# A nanobody against a PilZ domain-containing protein

A protein surface built from β-strands and loops poses two chemical problems. Its nonpolar side chains need a partner of matching shape, while its exposed backbone groups need hydrogen bonds to replace those they make with water. The target here, a PilZ domain-containing protein from Bacillota, presented such a surface to a nanobody. All structures and outcomes described are computational predictions, with no experimental check.

Target sequence: MTEYKQKRHDFRSDSSYLFLFRKLGEGQATEAHEWHRSSTLNLSAGGAAIFAGNEKLAPGDFIEFQLVIPGGPVFGIAQVVRILDSGGPSDAVGISLVSVAPRDRDRIARIVLADGLENRHGKHKKHRTE

Starting nanobody: EVQLVESGGGLVQAGGSLGLSCSASGLDLSENVNGWYRQAPGKQREFVARIFANGTINYADTVKGRFTISRDNAKNTVYLQMNSLKPEDTAVYYCSSLTVYLRSYWGQGTLVTVSS

Folding the sequences together gives this model.
């Protein structure tokens, strides 16, 4: 019981999920900002790495997000906690999921755990009861 | 019906203090991003402070060290304690709440006037 809840925060999925984001307004919230399409590099119940694309994101910035996972999108707010070198054409950032409904955080944790268990059994076909 | 009602505004001398509160009905603040914005005459509405469901707090640079946001989930109320007030803090202060589904609610505002 407690081990599942404890481990859901430690596991990350390397599966790529569609991730939409936009900066949370800092004082000029008079216009709707466009959503920027991106994807996750990794995902956990409490955080993710995402591609920043053409957006200038810095540690301390807050973003609104939509994370598309099985069962429908998860909405929330995240904070950029670090800049990562993606090795690609755009920088990646590490984010902390600072506002997500508890039920949706649990949904993320379940998907991440399932992905982690499947990856550990990896190269061979396996039976699952999911 | 969702309502956010600000109170505590008024006239205060520069250097003084004032506490604002924002009571919510029809909306549970505990899971939301709750905040304060202000609008001075002839200016755009600007961010002042916000508090996230997990307790993370964010302030505009112009108010850091002088203003404190807090939330009482049992009373469904968000507070803004304003200290060391300056004439530049004169504005209508608005309470806001942003749901986890990214829908915003706003109060009607309370006027704070800081005289020199």
């Amino acid at each position: 019981m407690t081990e599942y809840k404890q481990k859901r925060h430690d596991f990350r999925s390397d599966s790529s999920y569609l991730f939409l984001f936009r900066k949370l307004g800092e004082g000029q919230a008079t216009e709707a900002h466009e959503w920027h399409r991106s994807s996750t590099l990794n995902l956990s119940a409490g955080g993710a790495a995402i591609f920043a694309g053409n957006e200038k994101l810095a540690p301390g910035d807050f973003i609104e997000f939509q994370l598309v996972i099985p069962g429908g999108p998860v909405f929330g707010i995240a904070q950029v906690v670090r800049i990562l070198d993606s090795g690609g054409p755009s920088d990646a950032v590490g984010i902390s999921l600072v506002s997500v409904a508890p039920r949706d955080r649990d949904r993320i944790a379940r998907i991440v755990l399932a992905d982690g268990l499947e990856n550990r059994h990896g190269k061979h076909k396996k039976h699952r009861t999911e | 019906e969702v309502q956010l009602v600000e109170s505590g505004g008024g006239l205060v001398q520069a250097g003084g203090s004032l506490g604002l509160s924002c009571s919510a009905s029809g909306l549970d603040l505990s899971e939301n991003v709750n905040g304060w914005y202000r609008q001075a005459p002839g200016k755009q509405r600007e961010f002042v402070a916000r508090i996230f469901a997990n307790g993370t707090i964010n302030y505009a640079d112009t108010v850091k060290g002088r203003f404190t946001i807090s939330r009482d989930n049992a009373k469904n109320t968000v507070y803004l304690q304003m200290n060391s007030l300056k004439p530049e803090d004169t504005a209508v202060y608005y309470c806001s709440s942003l749901t986890v589904y990214l829908r915003s609610y706003w109060g009607q505002g309370t006027l704070v006037t800081v005289s020199s």

Residues are numbered sequentially along each chain, without an antibody numbering scheme. In the starting model, the binder's CDR2 covered the target's strand residues Phe62, Ile77 and Val98 and reached the loop at Leu24 and Gly25. CDR1 touched the target's Ile77 and Pro102, CDR3 lay against its Trp35, Glu64 and Phe75, and the framework met its Glu26 and Gly27. Each mutant was built from and compared with the current lead, initially this design.

## E31R/R50D

Reversing two charges, in CDR1 and CDR2, gave a mutant that ranked lower. The binder's Glu31 had rested against the target's Pro102, while Arg50 had touched target Leu24 and hydrogen-bonded to the Gly25 backbone. Aspartate is short and cannot donate such a bond, but the mutant could not be placed reliably, and neither replacement could be blamed individually.

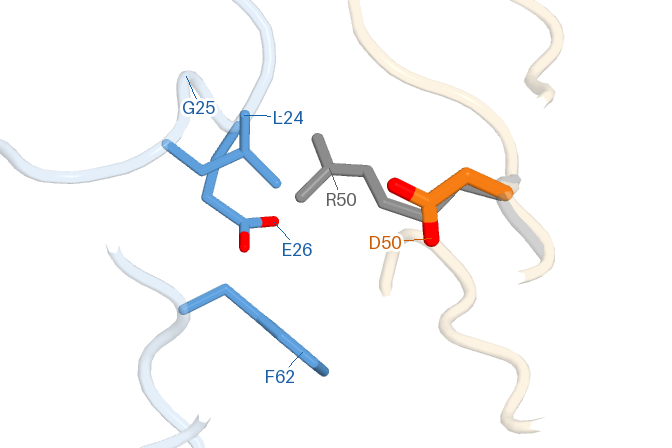
R50D overlaid on the earlier pose near target Leu24, Gly25 and Glu26, with the old side chain gray, the new one orange and target residues blue. In every panel, a dashed line is a polar contact in that particular model; the text goes by what most predictions agree on, which may be fewer bonds.

## F52L/L102K

This mutant, altered in CDR2 and CDR3, also ranked lower. The binder's Phe52 had contacted the target's Leu24, Phe62, Ile77 and Val98, and Leu102 its Trp35, Glu64 and Phe75. Losing an aromatic ring or bringing charge into largely nonpolar surroundings could each have hurt. No dependable binding geometry emerged.

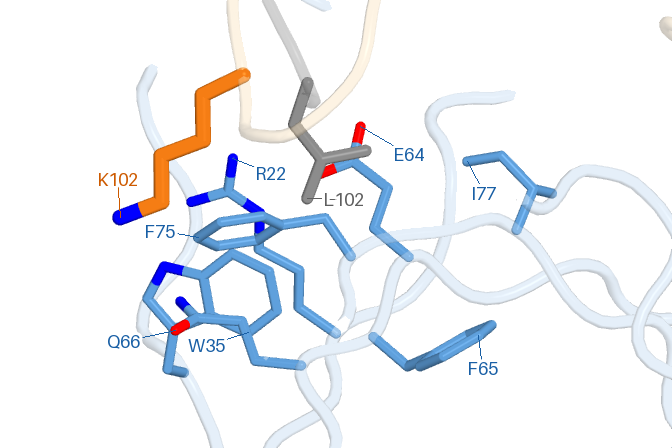
L102K overlaid on the earlier pose beside target Trp35, Glu64 and Phe75.

## F52V/L102K

Pairing the same lysine with valine at position 52 again ranked below the starting design, with an uncertain pose. Valine would cover even less of the target's nonpolar patch than leucine. Because both mutants carried Lys102, they did not separate the two positions.

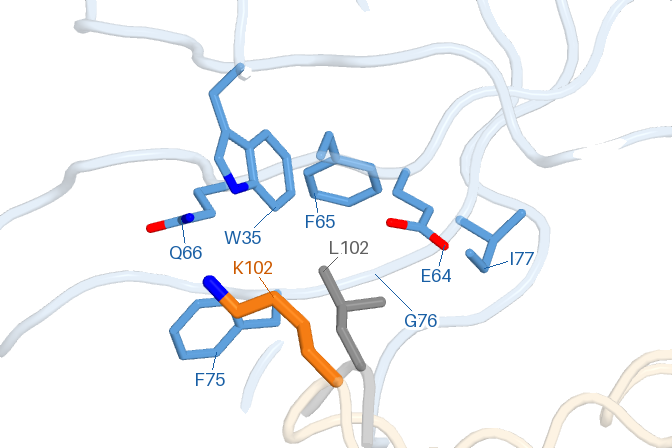
L102K overlaid on the earlier pose near target Glu64, Phe75 and Ile77.

## E31Y

Tyrosine at CDR1 position 31 ranked higher, and this mutant became the current lead. Like the glutamate, it lay against the target's Pro102, and an uncharged ring plausibly suited that nonpolar neighbor better. New contacts also appeared in CDR2: the backbone of binder Ala53 hydrogen-bonded to target Ser99, and binder Asn54 made a backbone-to-backbone bond with target Val98. Part of the benefit may therefore have been indirect.

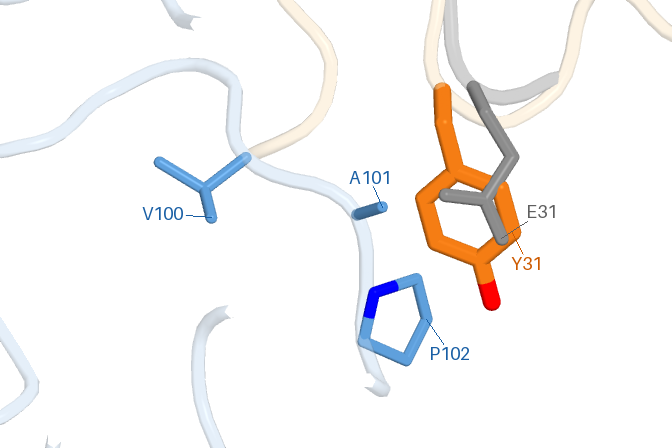
E31Y beside target Val100, Ala101 and Pro102.

## V33L/L102Y

Enlarging one residue in CDR1 and one in CDR3 left the ranking about level, and neither change was kept. Binder Leu33 touched the target's Ile77 as valine had. Tyr102 retained the leucine's partners, added target Gly76 and hydrogen-bonded to the backbones of target Phe65 and Gly76. Meanwhile, the binder's Val100 lost contact with the target's Val100. The added bonds brought no net benefit.

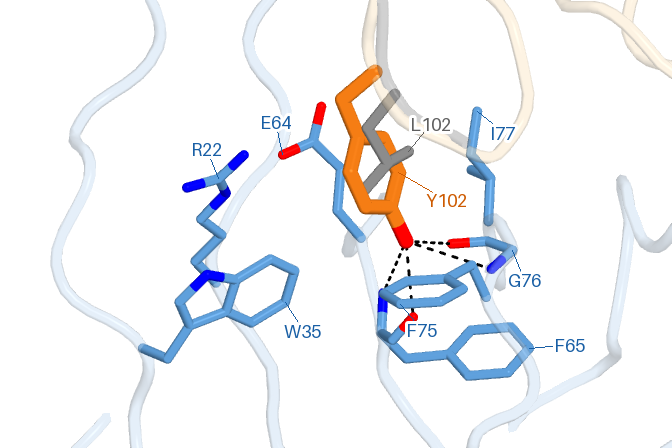
L102Y among target Trp35, Glu64, Phe65, Phe75 and Gly76.

## Y31N/F52R

With polar residues replacing two aromatics, the mutant ranked far lower. Binder Tyr31 had covered the target's Pro102, and Phe52 its Phe62, Ile77 and Val98. Burying arginine among those hydrocarbons would probably be costly, although the pose was unreliable and the asparagine may have contributed.

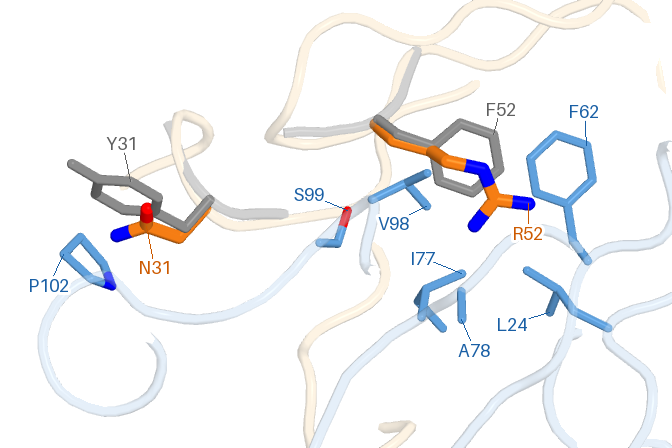
F52R and Y31N overlaid on the earlier pose near target Phe62, Ile77, Val98 and Pro102.

## Y31S/N54S

Serines in CDR1 and CDR2 sent the design far down the ranking, without a trustworthy model of the complex. The binder lost the ring beside target Pro102 and the asparagine that had lain against target Val98. Serine could in principle keep Asn54's backbone bond, so lost side-chain contact or an altered loop shape were possible causes.

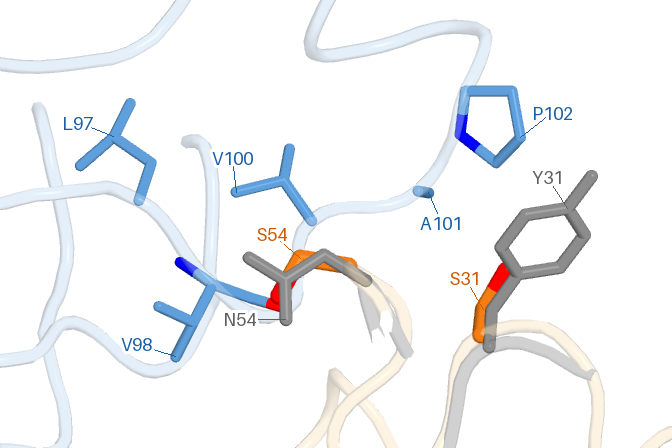
N54S and Y31S near target Val98, Ala101 and Pro102.

## L102G

Removing the side chain at CDR3 position 102 produced a higher-ranking mutant, which became the current lead. The leucine's contacts with target Trp35, Glu64 and Phe75 gave way to a faint approach to Arg22 and Glu64. The binder's Val100, however, left the target's Val100 and settled against its Phe75 and Gly76. Glycine permits backbone angles that other residues disfavor, and it may have let the loop seat itself better.

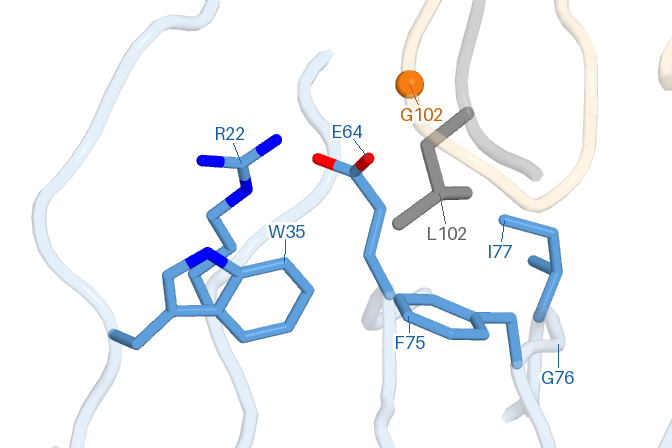
L102G near target Arg22, Trp35, Glu64 and Phe75.

## G102P/S104K

These two CDR3 replacements ranked far lower. Binder Pro102 only grazed the target's Arg22 and Glu64, like the glycine, and Lys104 brushed target Gln28 as well as the Ala29 that serine had skimmed. Target Leu24 lost contact with binder Leu98 and gained it with Phe52. Such small shifts did not explain the drop, though proline's rigidity or the added charge might.

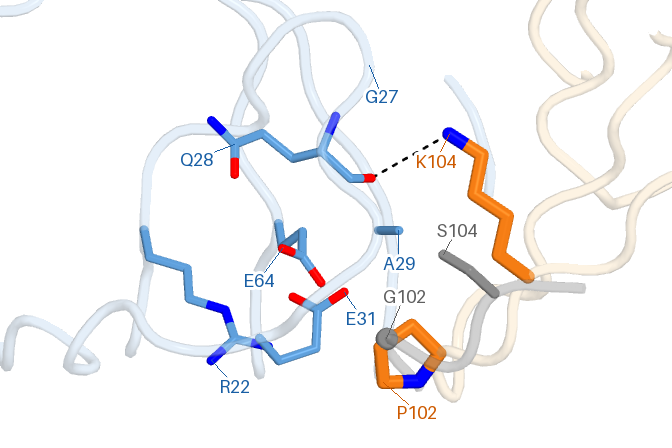
G102P and S104K near target Arg22, Gln28, Ala29 and Glu64.

## R50K

Lysine at CDR2 position 50 ranked far lower despite preserving the charge. The binder's arginine had hydrogen-bonded to the backbone of target Gly25, whereas the mutant had no well-defined pose. This single replacement suggested that the reach and geometry of the guanidinium group mattered beyond positive charge alone.

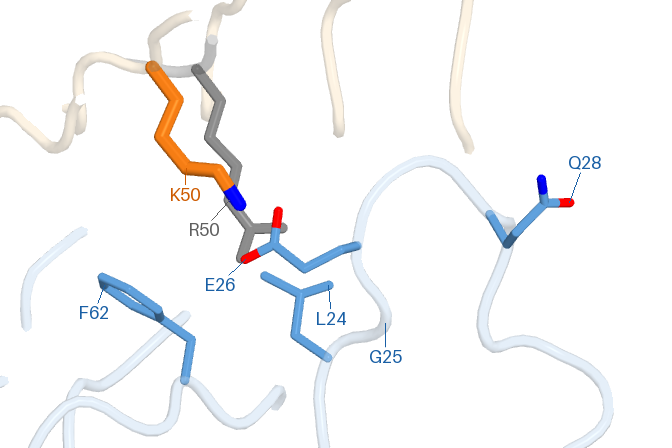
R50K beside target Leu24, Gly25 and Glu26.

## F52L

On its own, leucine at CDR2 position 52 fell far below the current lead, and its placement was uncertain. The binder's phenylalanine had spanned the target's Phe62, Ile77 and Val98. Since leucine is also hydrophobic, the patch seemed to need the breadth of a flat ring, consistent with the earlier mutants at this position.

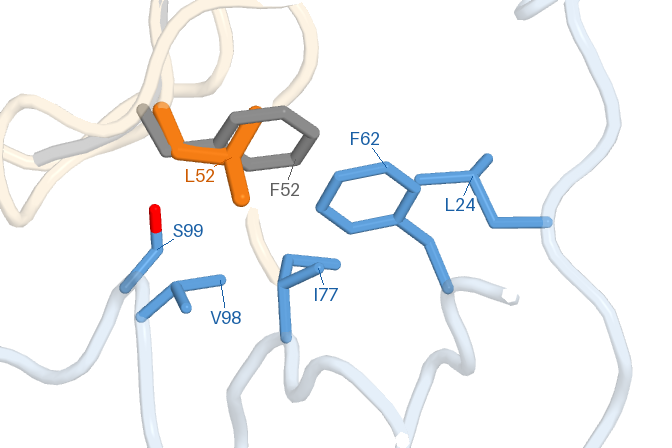
F52L overlaid on the earlier pose against target Phe62, Ile77 and Val98.

## R50V/Y101I

Branched aliphatic residues in CDR2 and CDR3 gave a much lower ranking and no convincing pose. Valine could not supply binder Arg50's bond to target Gly25, and isoleucine removed the Tyr101 ring that had met target Phe75. Given the R50K result, losing arginine might have sufficed, leaving the importance of Tyr101 unresolved.

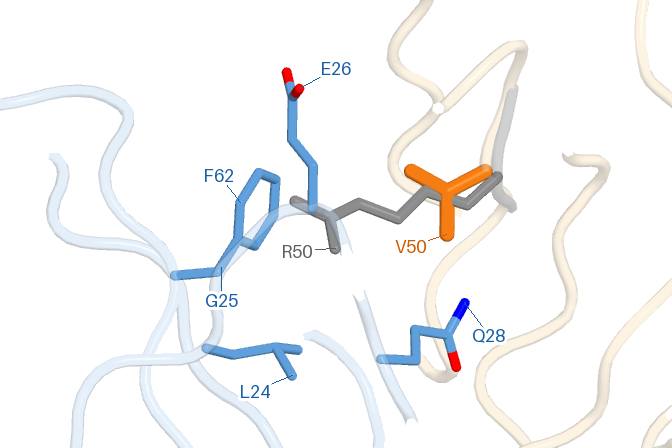
R50V overlaid on the earlier pose near target Leu24, Gly25 and Glu26.

## V33F

Phenylalanine at CDR1 position 33 ranked far lower. The binder's valine had sat against target Ile77, and the larger mutant could not be positioned with confidence. Leucine had been accommodated here in a double mutant, so the likely difficulty was a rigid ring too large for the space.

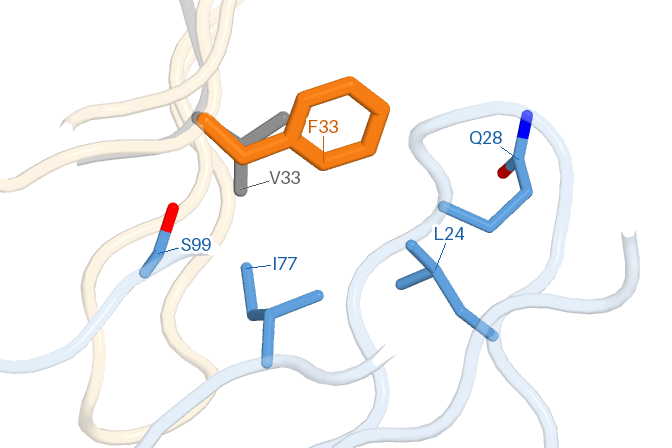
V33F near target Leu24, Gln28 and Ile77.

## Y31P

Proline at CDR1 position 31 ranked about the same and was not carried forward. Where the binder's tyrosine had lain against target Pro102, proline only skimmed Ser99 and Ala101, and binder Val33 lost touch with target Ile77. The contacts did not explain this tolerance. Aromatic packing here appeared dispensable, so the earlier gain may have owed something to removing glutamate.

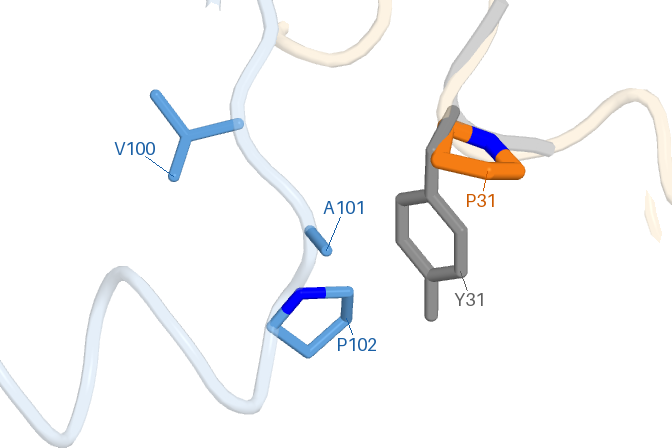
Y31P beside target Val100, Ala101 and Pro102.

## R50K/F52L

Combined, these CDR2 replacements ranked far lower, as each had separately. They altered both the binder's hydrogen-bond donor to target Gly25 and its cover for target Phe62, Ile77 and Val98. The pose remained unresolved, with no sign that either compensated for the other.

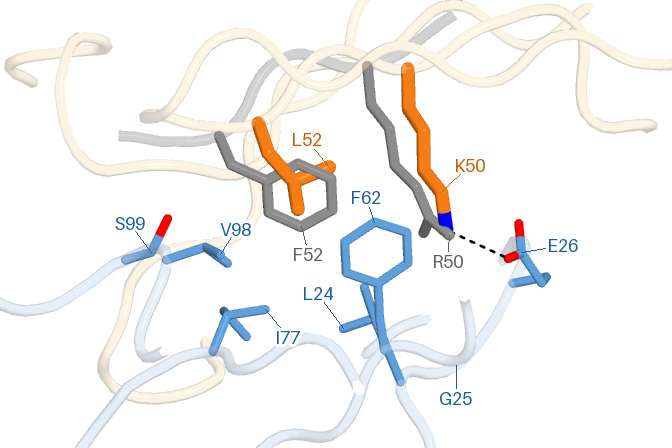
F52L and R50K near target Gly25, Phe62, Ile77 and Val98.

## A53G/N58Q

This CDR2 double mutant ranked higher and took over as the current lead. Binder Gly53 kept the alanine's backbone bonds to target Val98 and Ser99 while giving up its packing against Ser99. Gln58 only brushed target Glu26 and Phe62, whereas asparagine had rested on Phe62. Elsewhere, binder Tyr31 gained a backbone bond to target Ser99 and contact with target Val100. Removing a methyl group may have eased the approach to the strand, but neither replacement was tested alone.

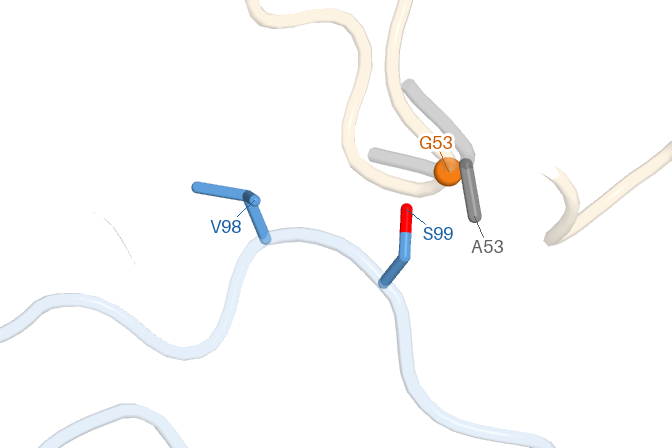
A53G alongside target Val98 and Ser99.

## S104Y

Tyrosine at CDR3 position 104 ranked lower. In the current lead, the binder's serine hydrogen-bonded to the backbone of target Gln28, and tyrosine exchanged this bond for contact with Gly27. Binder Phe52 regained target Leu24, but Tyr31 lost target Val100. A small hydroxyl-bearing residue apparently fitted this loop better than a bulky one.

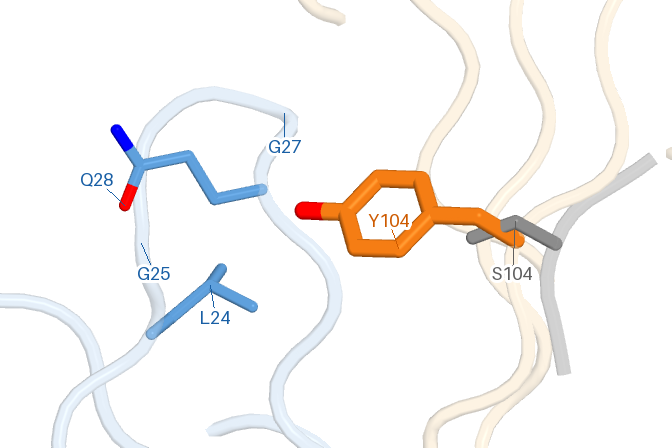
S104Y beside target Gly27 and Gln28.

## The resulting design

The best design was E31Y/A53G/N58Q/L102G. It ranked far higher than the start, and its interface was predicted with confidence.

Final nanobody: EVQLVESGGGLVQAGGSLGLSCSASGLDLSYNVNGWYRQAPGKQREFVARIFGNGTIQYADTVKGRFTISRDNAKNTVYLQMNSLKPEDTAVYYCSSLTVYGRSYWGQGTLVTVSS

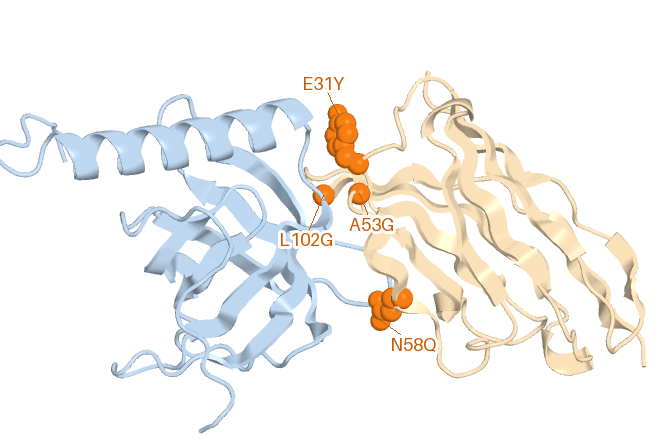
The final complex, with the target pale blue, the binder pale orange and side chains that differ from the start shown as orange spheres.

## What the target asked of a binder

The predictions favored an interface centered on CDR2. The binder's Phe52 laid an aromatic ring across the target's Phe62, Ile77 and Val98, Arg50 bonded to the Gly25 backbone, and positions 53 and 54 paired through their backbones with Val98 and Ser99. Even conservative replacements at 50 and 52 were heavily penalized.

Around this center, the models favored a modest aliphatic residue at binder position 33, tyrosine or proline at 31, glycine at 102 and serine at 104. Gly53 and Gln58 were supported only as a pair. In the final model, the binder's Val100 and Tyr101 covered target Phe75, Leu98 met target Leu24 and Gln28, and framework Tyr37 and Phe47 engaged target Glu26, although none of these was tested singly.

The predictions argued against losing Arg50 or Phe52, placing a large ring at 33 or 104, and combining proline at 102 with lysine at 104. They also gave little reason to add contacts for their own sake, since both later improvements included a replacement by glycine.